The target is a DUF424 family protein from a Candidatus Woesearchaeota archaeon.

Target sequence: MRCVRSKTSCKIIYIIKIYARLLSHTMMIVKIHKCPDGRKVIAVCDPDVLGKKFEKGELQLDLTTDFYKGEEKDKDELLAEIRKGSCNVNIAGKKSVAFFVESKIIEEDNIIEVDGVPHAQAVIIMDD

Starting binder sequence: QEIYNFNPYSPGTYRPKDLVEFLESQIEFFKKLIEKYKNNEKLREMLEFTIEVYRELLKKESQ

Predicted starting complex, target first:
């Protein structure tokens, strides 16, 4: 069985920490998939990875789909949307993942890397 | 608030040949998470909704 720790390298974590310190002007591409009851799935990615497909070994990260094809938002706009209610966040790209790590929503051990592009997911349950 | 992190690529995940296979594998991943967390109603409901979103993407790819 392959070691699970090979999914998250020290190099990608180090790069993510550097980008977290440089995020003051970062725009992210944000697509909100919501149903009438207010629940949502929020896809977030870096502008420079949108429309691309990344593959390495047995893994694929496909950003060519409409799932990620959203609007530019800054960090404050995105946080406001997240705070409105429970959501699933699906994140791709060095800058976007770094923002969510800095926000303490994503844990470093749950970041995977496909061809140098980090990817992570979380469910945020807002209750009471 | 409660926050749950996931790794959608478990050991042994194969390389899907196209977007359809990728979306199907993600749906299967979320179904397994639902079973793992079946006693957490709110998380289960959010994961079920996530599957619905992925199923809509599958419909678009089939057109």
């Amino acid at each position: 069985m392959r070691c699970v720790r090979s999914k998250t390298s020290c190099k990608i974590i180090y790069i993510i920490k550097i980008y977290a310190r440089l995020l003051s002007h970062t725009m992210m591409i944000v697509k909100i998939h919501k149903c009438p009851d207010g629940r949502k799935v929020i896809a977030v990615c870096d502008p420079d990875v949108l429309g691309k497909k990344f593959e390495k070994g047995e893994l694929q990260l496909d950003l060519t789909t409409d799932f990620y094809k959203g609007e530019e938002k800054d960090k404050d706009e995105l946080l406001a949307e997240i705070r409105k209610g429970s959501c699933n966040v699906n994140i791709a790209g060095k800058k976007s993942v770094a923002f969510f790590v800095e926000s303490k929503i994503i844990e470093e051990d749950n970041i995977i890397e496909v061809d140098g592009v980090p990817h992570a997911q979380a469910v945020i349950i807002m209750d009471d | 608030q409660e926050i749950y992190n996931f790794n959608p690529y478990s050991p042994g995940t194969y390389r899907p040949k196209d977007l359809v296979e990728f979306l199907e594998s993600q749906i299967e991943f979320f179904k397994k998470l639902i079973e793992k967390y079946k006693n957490n109603e709110k998380l289960r409901e959010m994961l079920e909704f996530t599957i619905e979103v992925y199923r809509e993407l599958l419909k678009k790819e089939s057109q």

Every structure here is a computed model of target and binder, and every binding outcome is a prediction drawn from those models rather than a measurement.

With R15→L and F49→M in the binder, is predicted binding tightened or loosened? Seemingly neither. L15 gives up arginine's salt bridge to the target's E55 and rests against Q60 instead. On the binder's second helix, M49 keeps the target's C35, R39 and K40 but lets go of K34 and V41. New contacts elsewhere may compensate. The starting design remains the reference, the best design so far, on which each mutant is built.

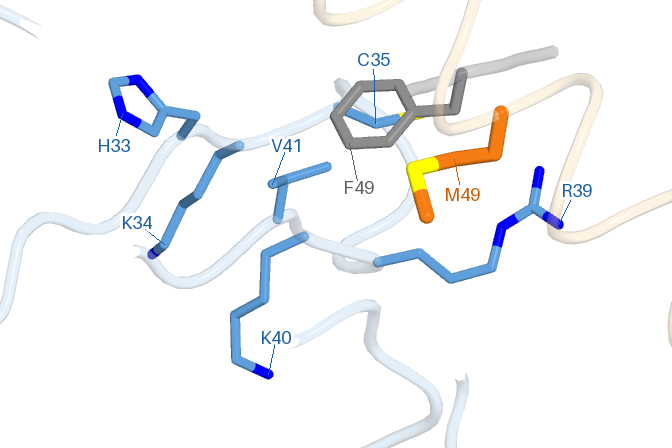
F49→M beside the target's C35, R39 and K40, with the old side chain gray, the new one orange and target residues blue. Throughout, dashed lines are the polar contacts of just the one model drawn; some don't hold up in repeat predictions, and the text doesn't count them.

Do N5→T and F6→S strengthen binding in the model? No, it gets weaker, and the binder has no reliable placement. In the reference, N5 ends the binder's strand and hydrogen-bonds to the backbone of the target's I105 and E107, while F6 lies against V123. Threonine may lack the reach and serine the greasy bulk, but either could be responsible.

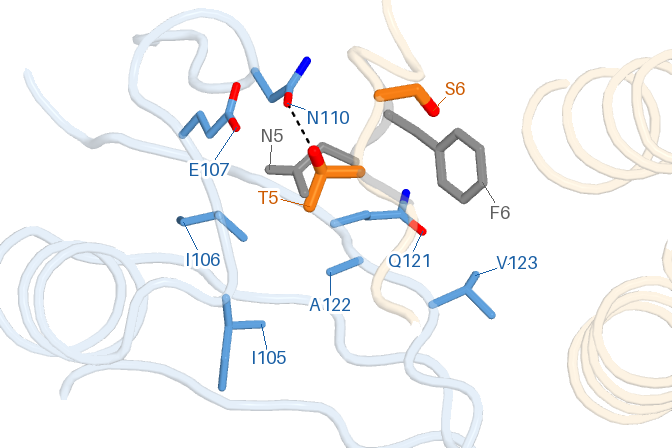
N5→T and F6→S, with the target's I105, E107, Q121 and V123.

Following P8→L and F49→L, how does the binder compare with the reference? It is predicted to bind comparably. In the loop after the strand, P8 sat against the target's H119, whereas L8 only grazes I112, and the binder's Y9 picks up H119. L49 retains just R39 of the ring's broad footprint, a loss that seems to cost surprisingly little. The reference stays.

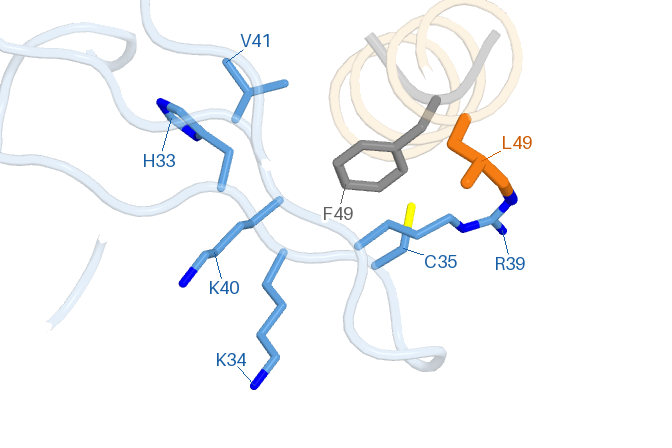
F49→L, with the target's H33 to C35 and R39 to V41.

What should we expect from F6→L with R15→K: a better binder, a worse one, or an equivalent? A better one. L6 preserves the backbone hydrogen bonding with the target's Q121 and now nestles against Q121 and A122 as well as V123, so a smaller hydrophobic group may fit here more snugly. K15 trades the E55 salt bridge for a hydrogen bond to the target's G57 backbone. We cannot divide the credit, and both changes enter the reference.

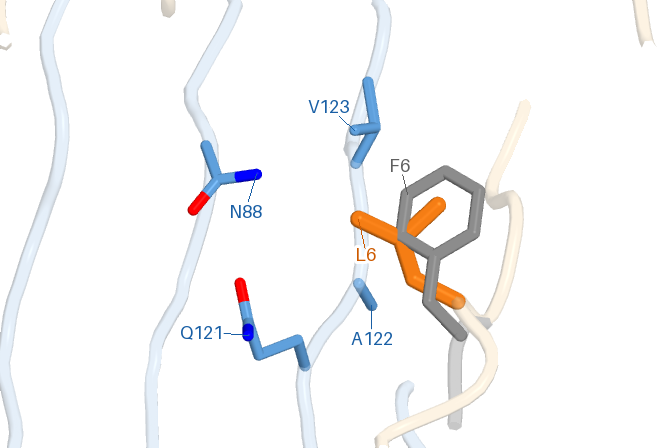
F6→L, with the target's Q121, A122 and V123.

True or false: the G12→V mutant is predicted to outperform the reference? False, it would underperform. Neither residue makes steady contact with the target from this loop position, so contacts offer no explanation. Valine, branched right next to the backbone, may restrict a bend that glycine allows.

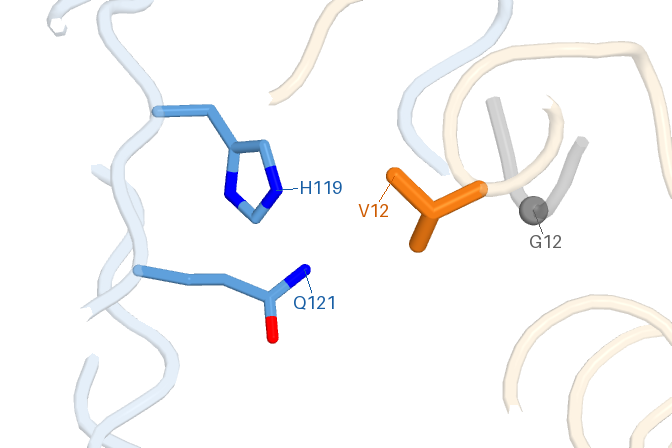
G12→V, with the target's H119 and Q121.

With Y4→V, is modelled binding tightened or loosened? Loosened, by the look of it. Valine suits a strand and keeps the backbone pairing with the target's V123, but it loses the contact tyrosine's ring made with I125. The binder's E2 and L43 now touch I125, apparently without replacing what the large side chain supplied.

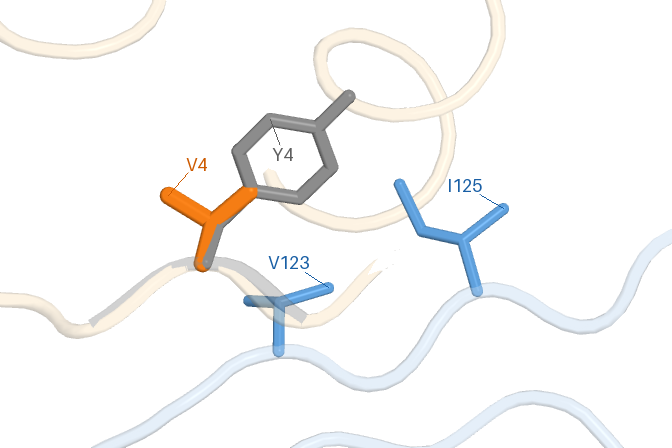
Y4→V, with the target's V123 and I125.

Does Y14→R strengthen predicted binding? Yes, it does. Both residues only brush the target's E58, but the neighbouring loop positions adjust: K15 forms a salt bridge with E55 and a backbone hydrogen bond to E58, and P16 settles against Q60. Extra positive charge plausibly suits this acidic patch, even without a direct salt bridge from R14. The reference now includes it.

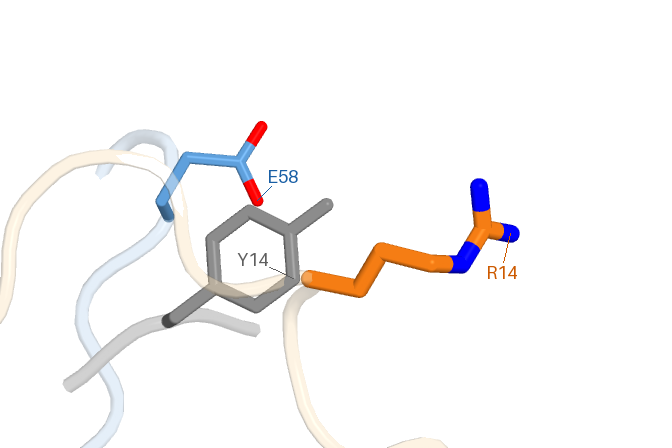
Y14→R near the target's E58, with the old binder laid onto the new pose.

Following G12→V on this updated reference, how does the binder compare? It is predicted to bind worse. V12 again finds no steady partner, and this time K15 loses its bonds to the target's E55 and E58, while P16 loses a backbone hydrogen bond to Q60. That fits the idea that valine disturbs the loop's shape.

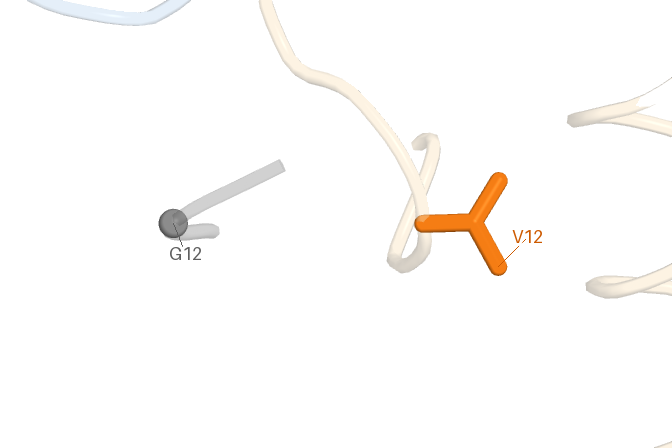
G12→V, with the old binder laid onto the new pose and no target residue close enough to draw.

How do we rate N5→A with K42→L: better, worse, or equivalent? Far worse, by prediction, with no dependable binding pose. Alanine lacks the amide that bonded to the backbone of the target's I105 and E107, and leucine replaces a second-helix lysine that lay against I125. A second poor result without that amide casts suspicion on position 5, though neither mutant isolates it.

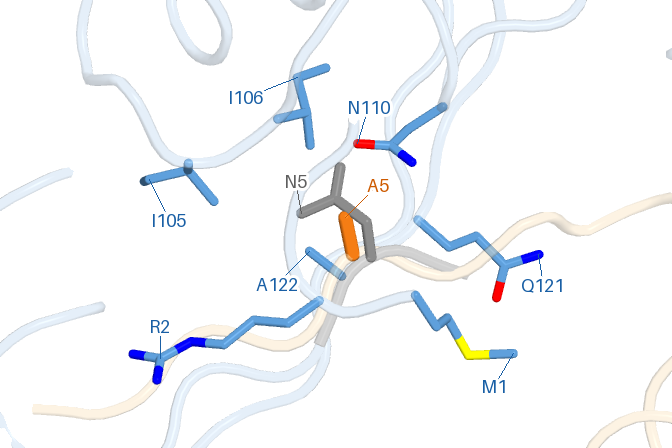
N5→A, with the target's I105, I106 and N110.

True or false: N5→Q with L43→M would outperform the reference in the model? True. Glutamine carries the amide one carbon farther out and keeps both the hydrogen bonds and the contacts with the target's I106, E107 and N110. On the second helix, flexible M43 reaches the target's I125 as well as V123, which leucine already touched. Either change could supply the gain, and both are carried forward.

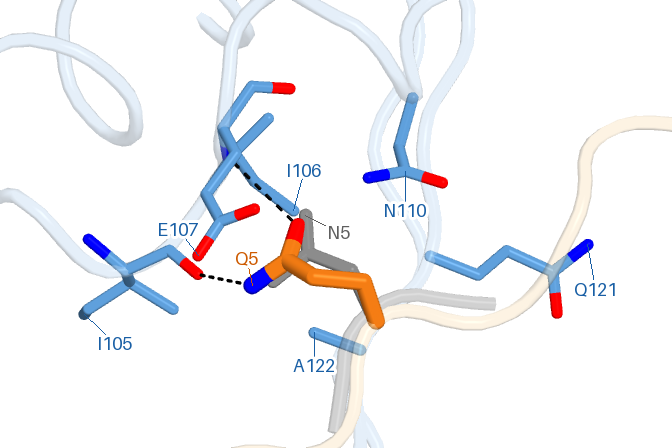
N5→Q, with the target's I105, I106, E107 and N110.

With F22→G, is computed binding tightened or loosened? Seemingly neither. F22, on the first helix, lay across the target's Q60, D62 and T65, and glycine gives up all of that. Perhaps a hydrophobic ring gains little on so polar a surface. The reference keeps F22.

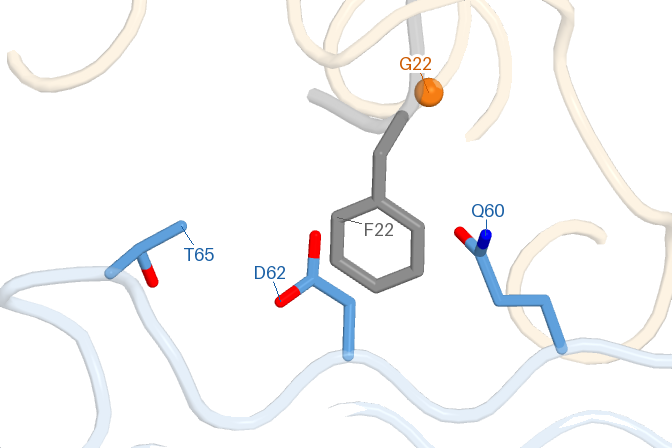
F22→G, with the target's Q60, D62 and T65.

Do S10→I and M46→N strengthen predicted binding? No, it gets far weaker, and the model cannot place the binder with confidence. S10 had no steady target contact, whereas M46 reached from the second helix among the target's R39, S86, C87, N88 and V123. Putting short, polar asparagine there is the likelier cause, although isoleucine could also upset the loop.

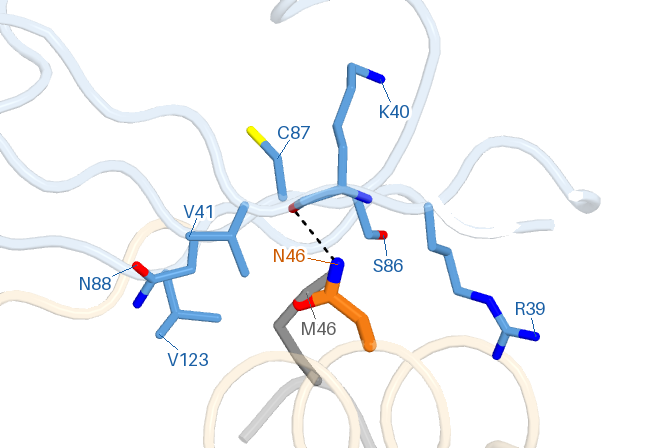
M46→N, with the target's R39, S86, C87, N88 and V123.

Following F49→I and L57→I, how does the binder compare with the reference? It is predicted to bind far worse. F49 covered the target's H33 to C35 and R39 to V41, and I49 touches only R39. Farther along the helix, I57 keeps the target's F67 but exchanges D66 for H33. Since L49 shrank the footprint similarly and tied, lost contact seems an incomplete explanation. Isoleucine's branching near the backbone may sit poorly in this helix.

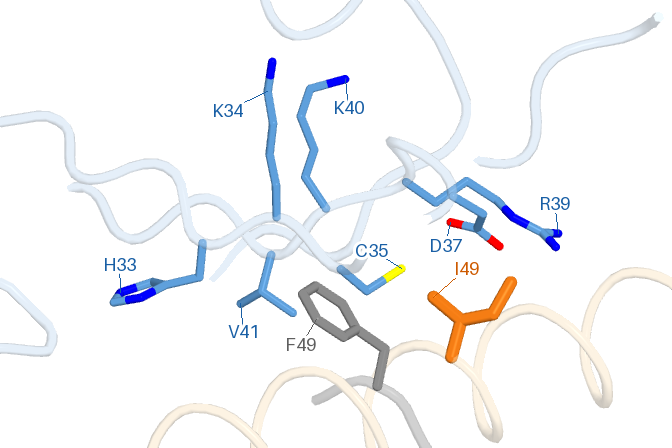
F49→I, with the target's H33 to C35, D37 and R39 to V41.

What is the forecast for P16→I with F49→I: better, worse, or equivalent? Far worse. I49 again reaches only the target's R39. I16 keeps the backbone hydrogen bond to Q60 but loses proline's snug contact there, and K15 slips away from E55 and E58. Two large drops sharing I49 point toward that residue, though both came with a second change.

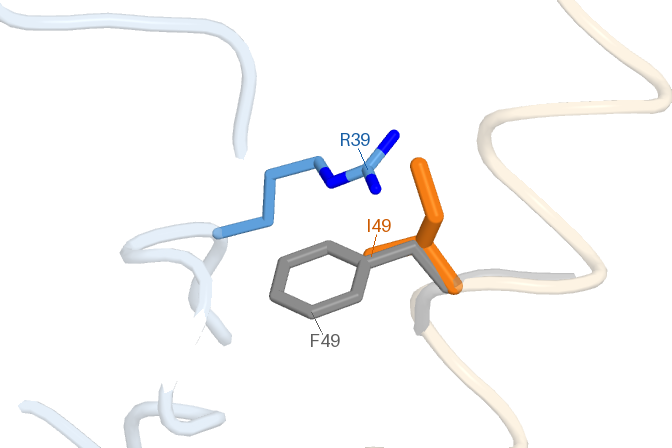
F49→I beside the target's R39, with the old binder laid onto the new pose.

True or false: the M43→Y mutant is predicted to outperform the reference? False, the two would tie. Tyrosine holds on to the target's V123 and loses I125, while the binder's L6 gains a backbone hydrogen bond to N110. Position 43 seems to accommodate quite different bulky side chains, and methionine stays.

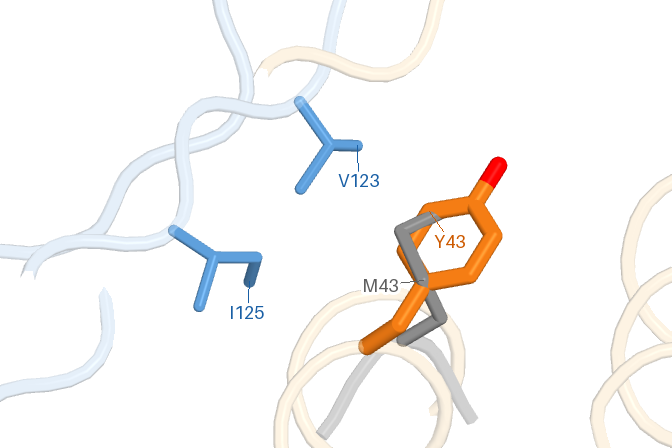
M43→Y, with the target's V123 and I125.

With Q5→N and F22→H, is predicted binding tightened or loosened? Loosened, by the look of it. N5 has the same target partners as glutamine, while H22 loses D62 and T65 and only skims Q60. Glycine at 22 was tolerated, so the ring's lost contacts hardly explain the drop. Glutamine may offer better geometry at 5, or histidine may bring a penalty of its own.

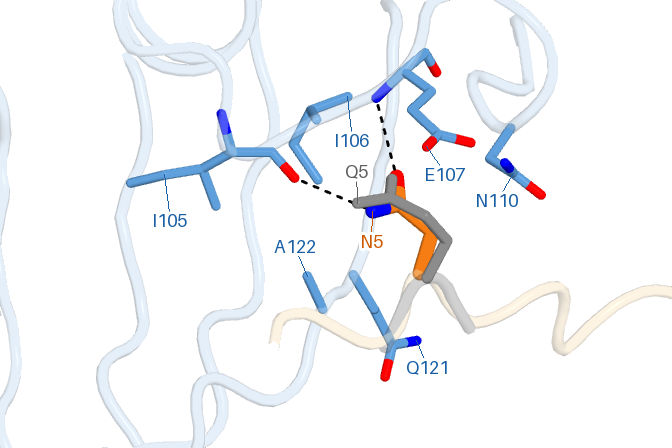
Q5→N, with the target's I105, I106, E107 and N110.

Do I3→T and L6→F strengthen modelled binding? No, it gets weaker. In the strand, I3 sat firmly against the target's I105 and I124, and the smaller, more polar threonine makes only glancing contacts. F6 keeps leucine's partners and adds A122. Weaker hydrophobic packing at 3 is a plausible cause, but this mutant also undoes a change from an earlier improvement.

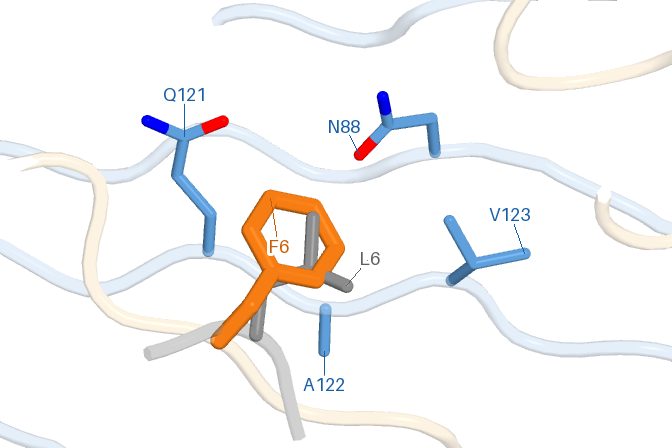
L6→F, with the target's Q121, A122 and V123.

Following G12→L and L19→I, how does the binder compare with the reference? It is predicted to bind comparably, and neither change is kept. L12 just brushes the target's E58, as glycine does in this reference, and I19 on the first helix meets T65 as leucine did. So position 12 can apparently take a side chain, and valine's trouble may lie in its particular shape.

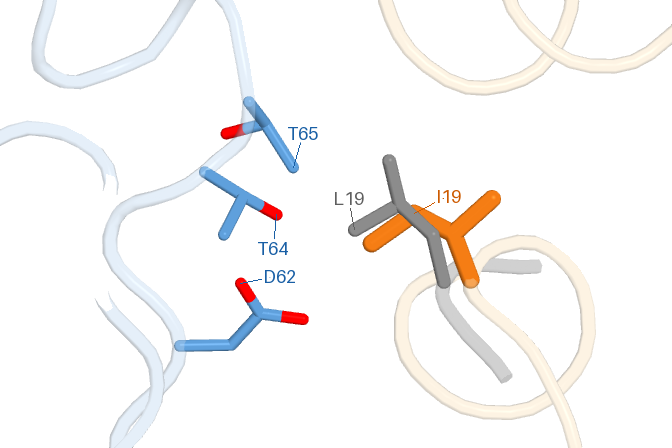
L19→I, with the target's D62, T64 and T65.

How should we judge L6→I with F30→D: better, worse, or equivalent? Better, according to the model. I6 keeps its backbone bonding and packing with the target's Q121 but loses V123. F30 only grazed the target's N88 and Q121 from the first helix, and D30 has no steady contact. Beyond the binder's F22 newly touching L61, the contacts do little to explain the gain. Isoleucine may favor an extended backbone next to the strand, or removing a little-used ring may help. Both changes are kept.

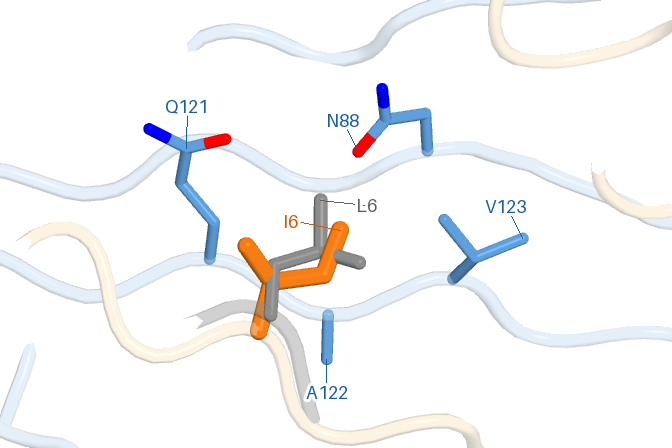
L6→I, with the target's N88, Q121, A122 and V123.

That mutant is the best design overall, predicted to bind far better than the start and with a confidently modelled interface. It carries N5→Q, F6→I, Y14→R, R15→K, F30→D and L43→M.

Final binder sequence: QEIYQINPYSPGTRKPKDLVEFLESQIEFDKKLIEKYKNNEKMREMLEFTIEVYRELLKKESQ

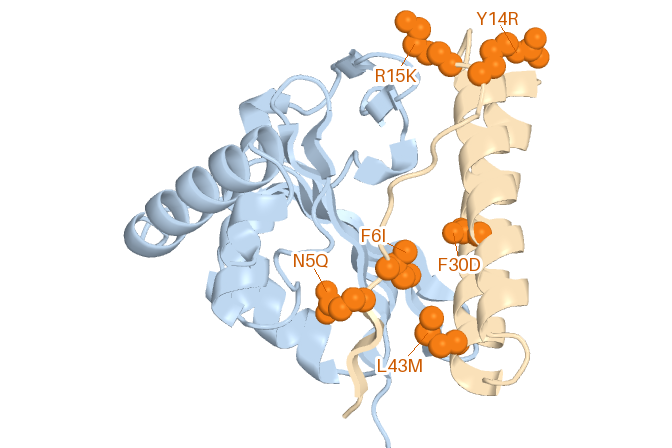
The final complex, with the target pale blue, the binder pale orange and side chains that differ from the start as orange spheres.

So what does this target want? The predictions favor a binder strand paired with the target's Q121, V123 and I125, with hydrophobic I3 against I105 and I124 and a large ring at 4 over I125. They favor an amide at 5, probably glutamine, bonding to the backbone of the target's I105 and E107, followed by leucine or isoleucine at 6. In the loop, they favor the positive pair R14 and K15 near the target's E55 and E58, with P16 against Q60.

On the second helix, the best models keep long, hydrophobic M46 against the target's S86 to N88 and V123, F49 across H33 to C35 and R39 to V41, and V53, Y54 and L57 around F67. Binder positions 19, 22 and 43 look more forgiving, and 30 needs no ring. The clearest things to avoid are valine at 4 or 12, each predicted to weaken binding on its own. On the less certain evidence of paired changes, the predictions also disfavor threonine at 3, losing the amide at 5, serine at 6, asparagine at 46 and isoleucine at 49.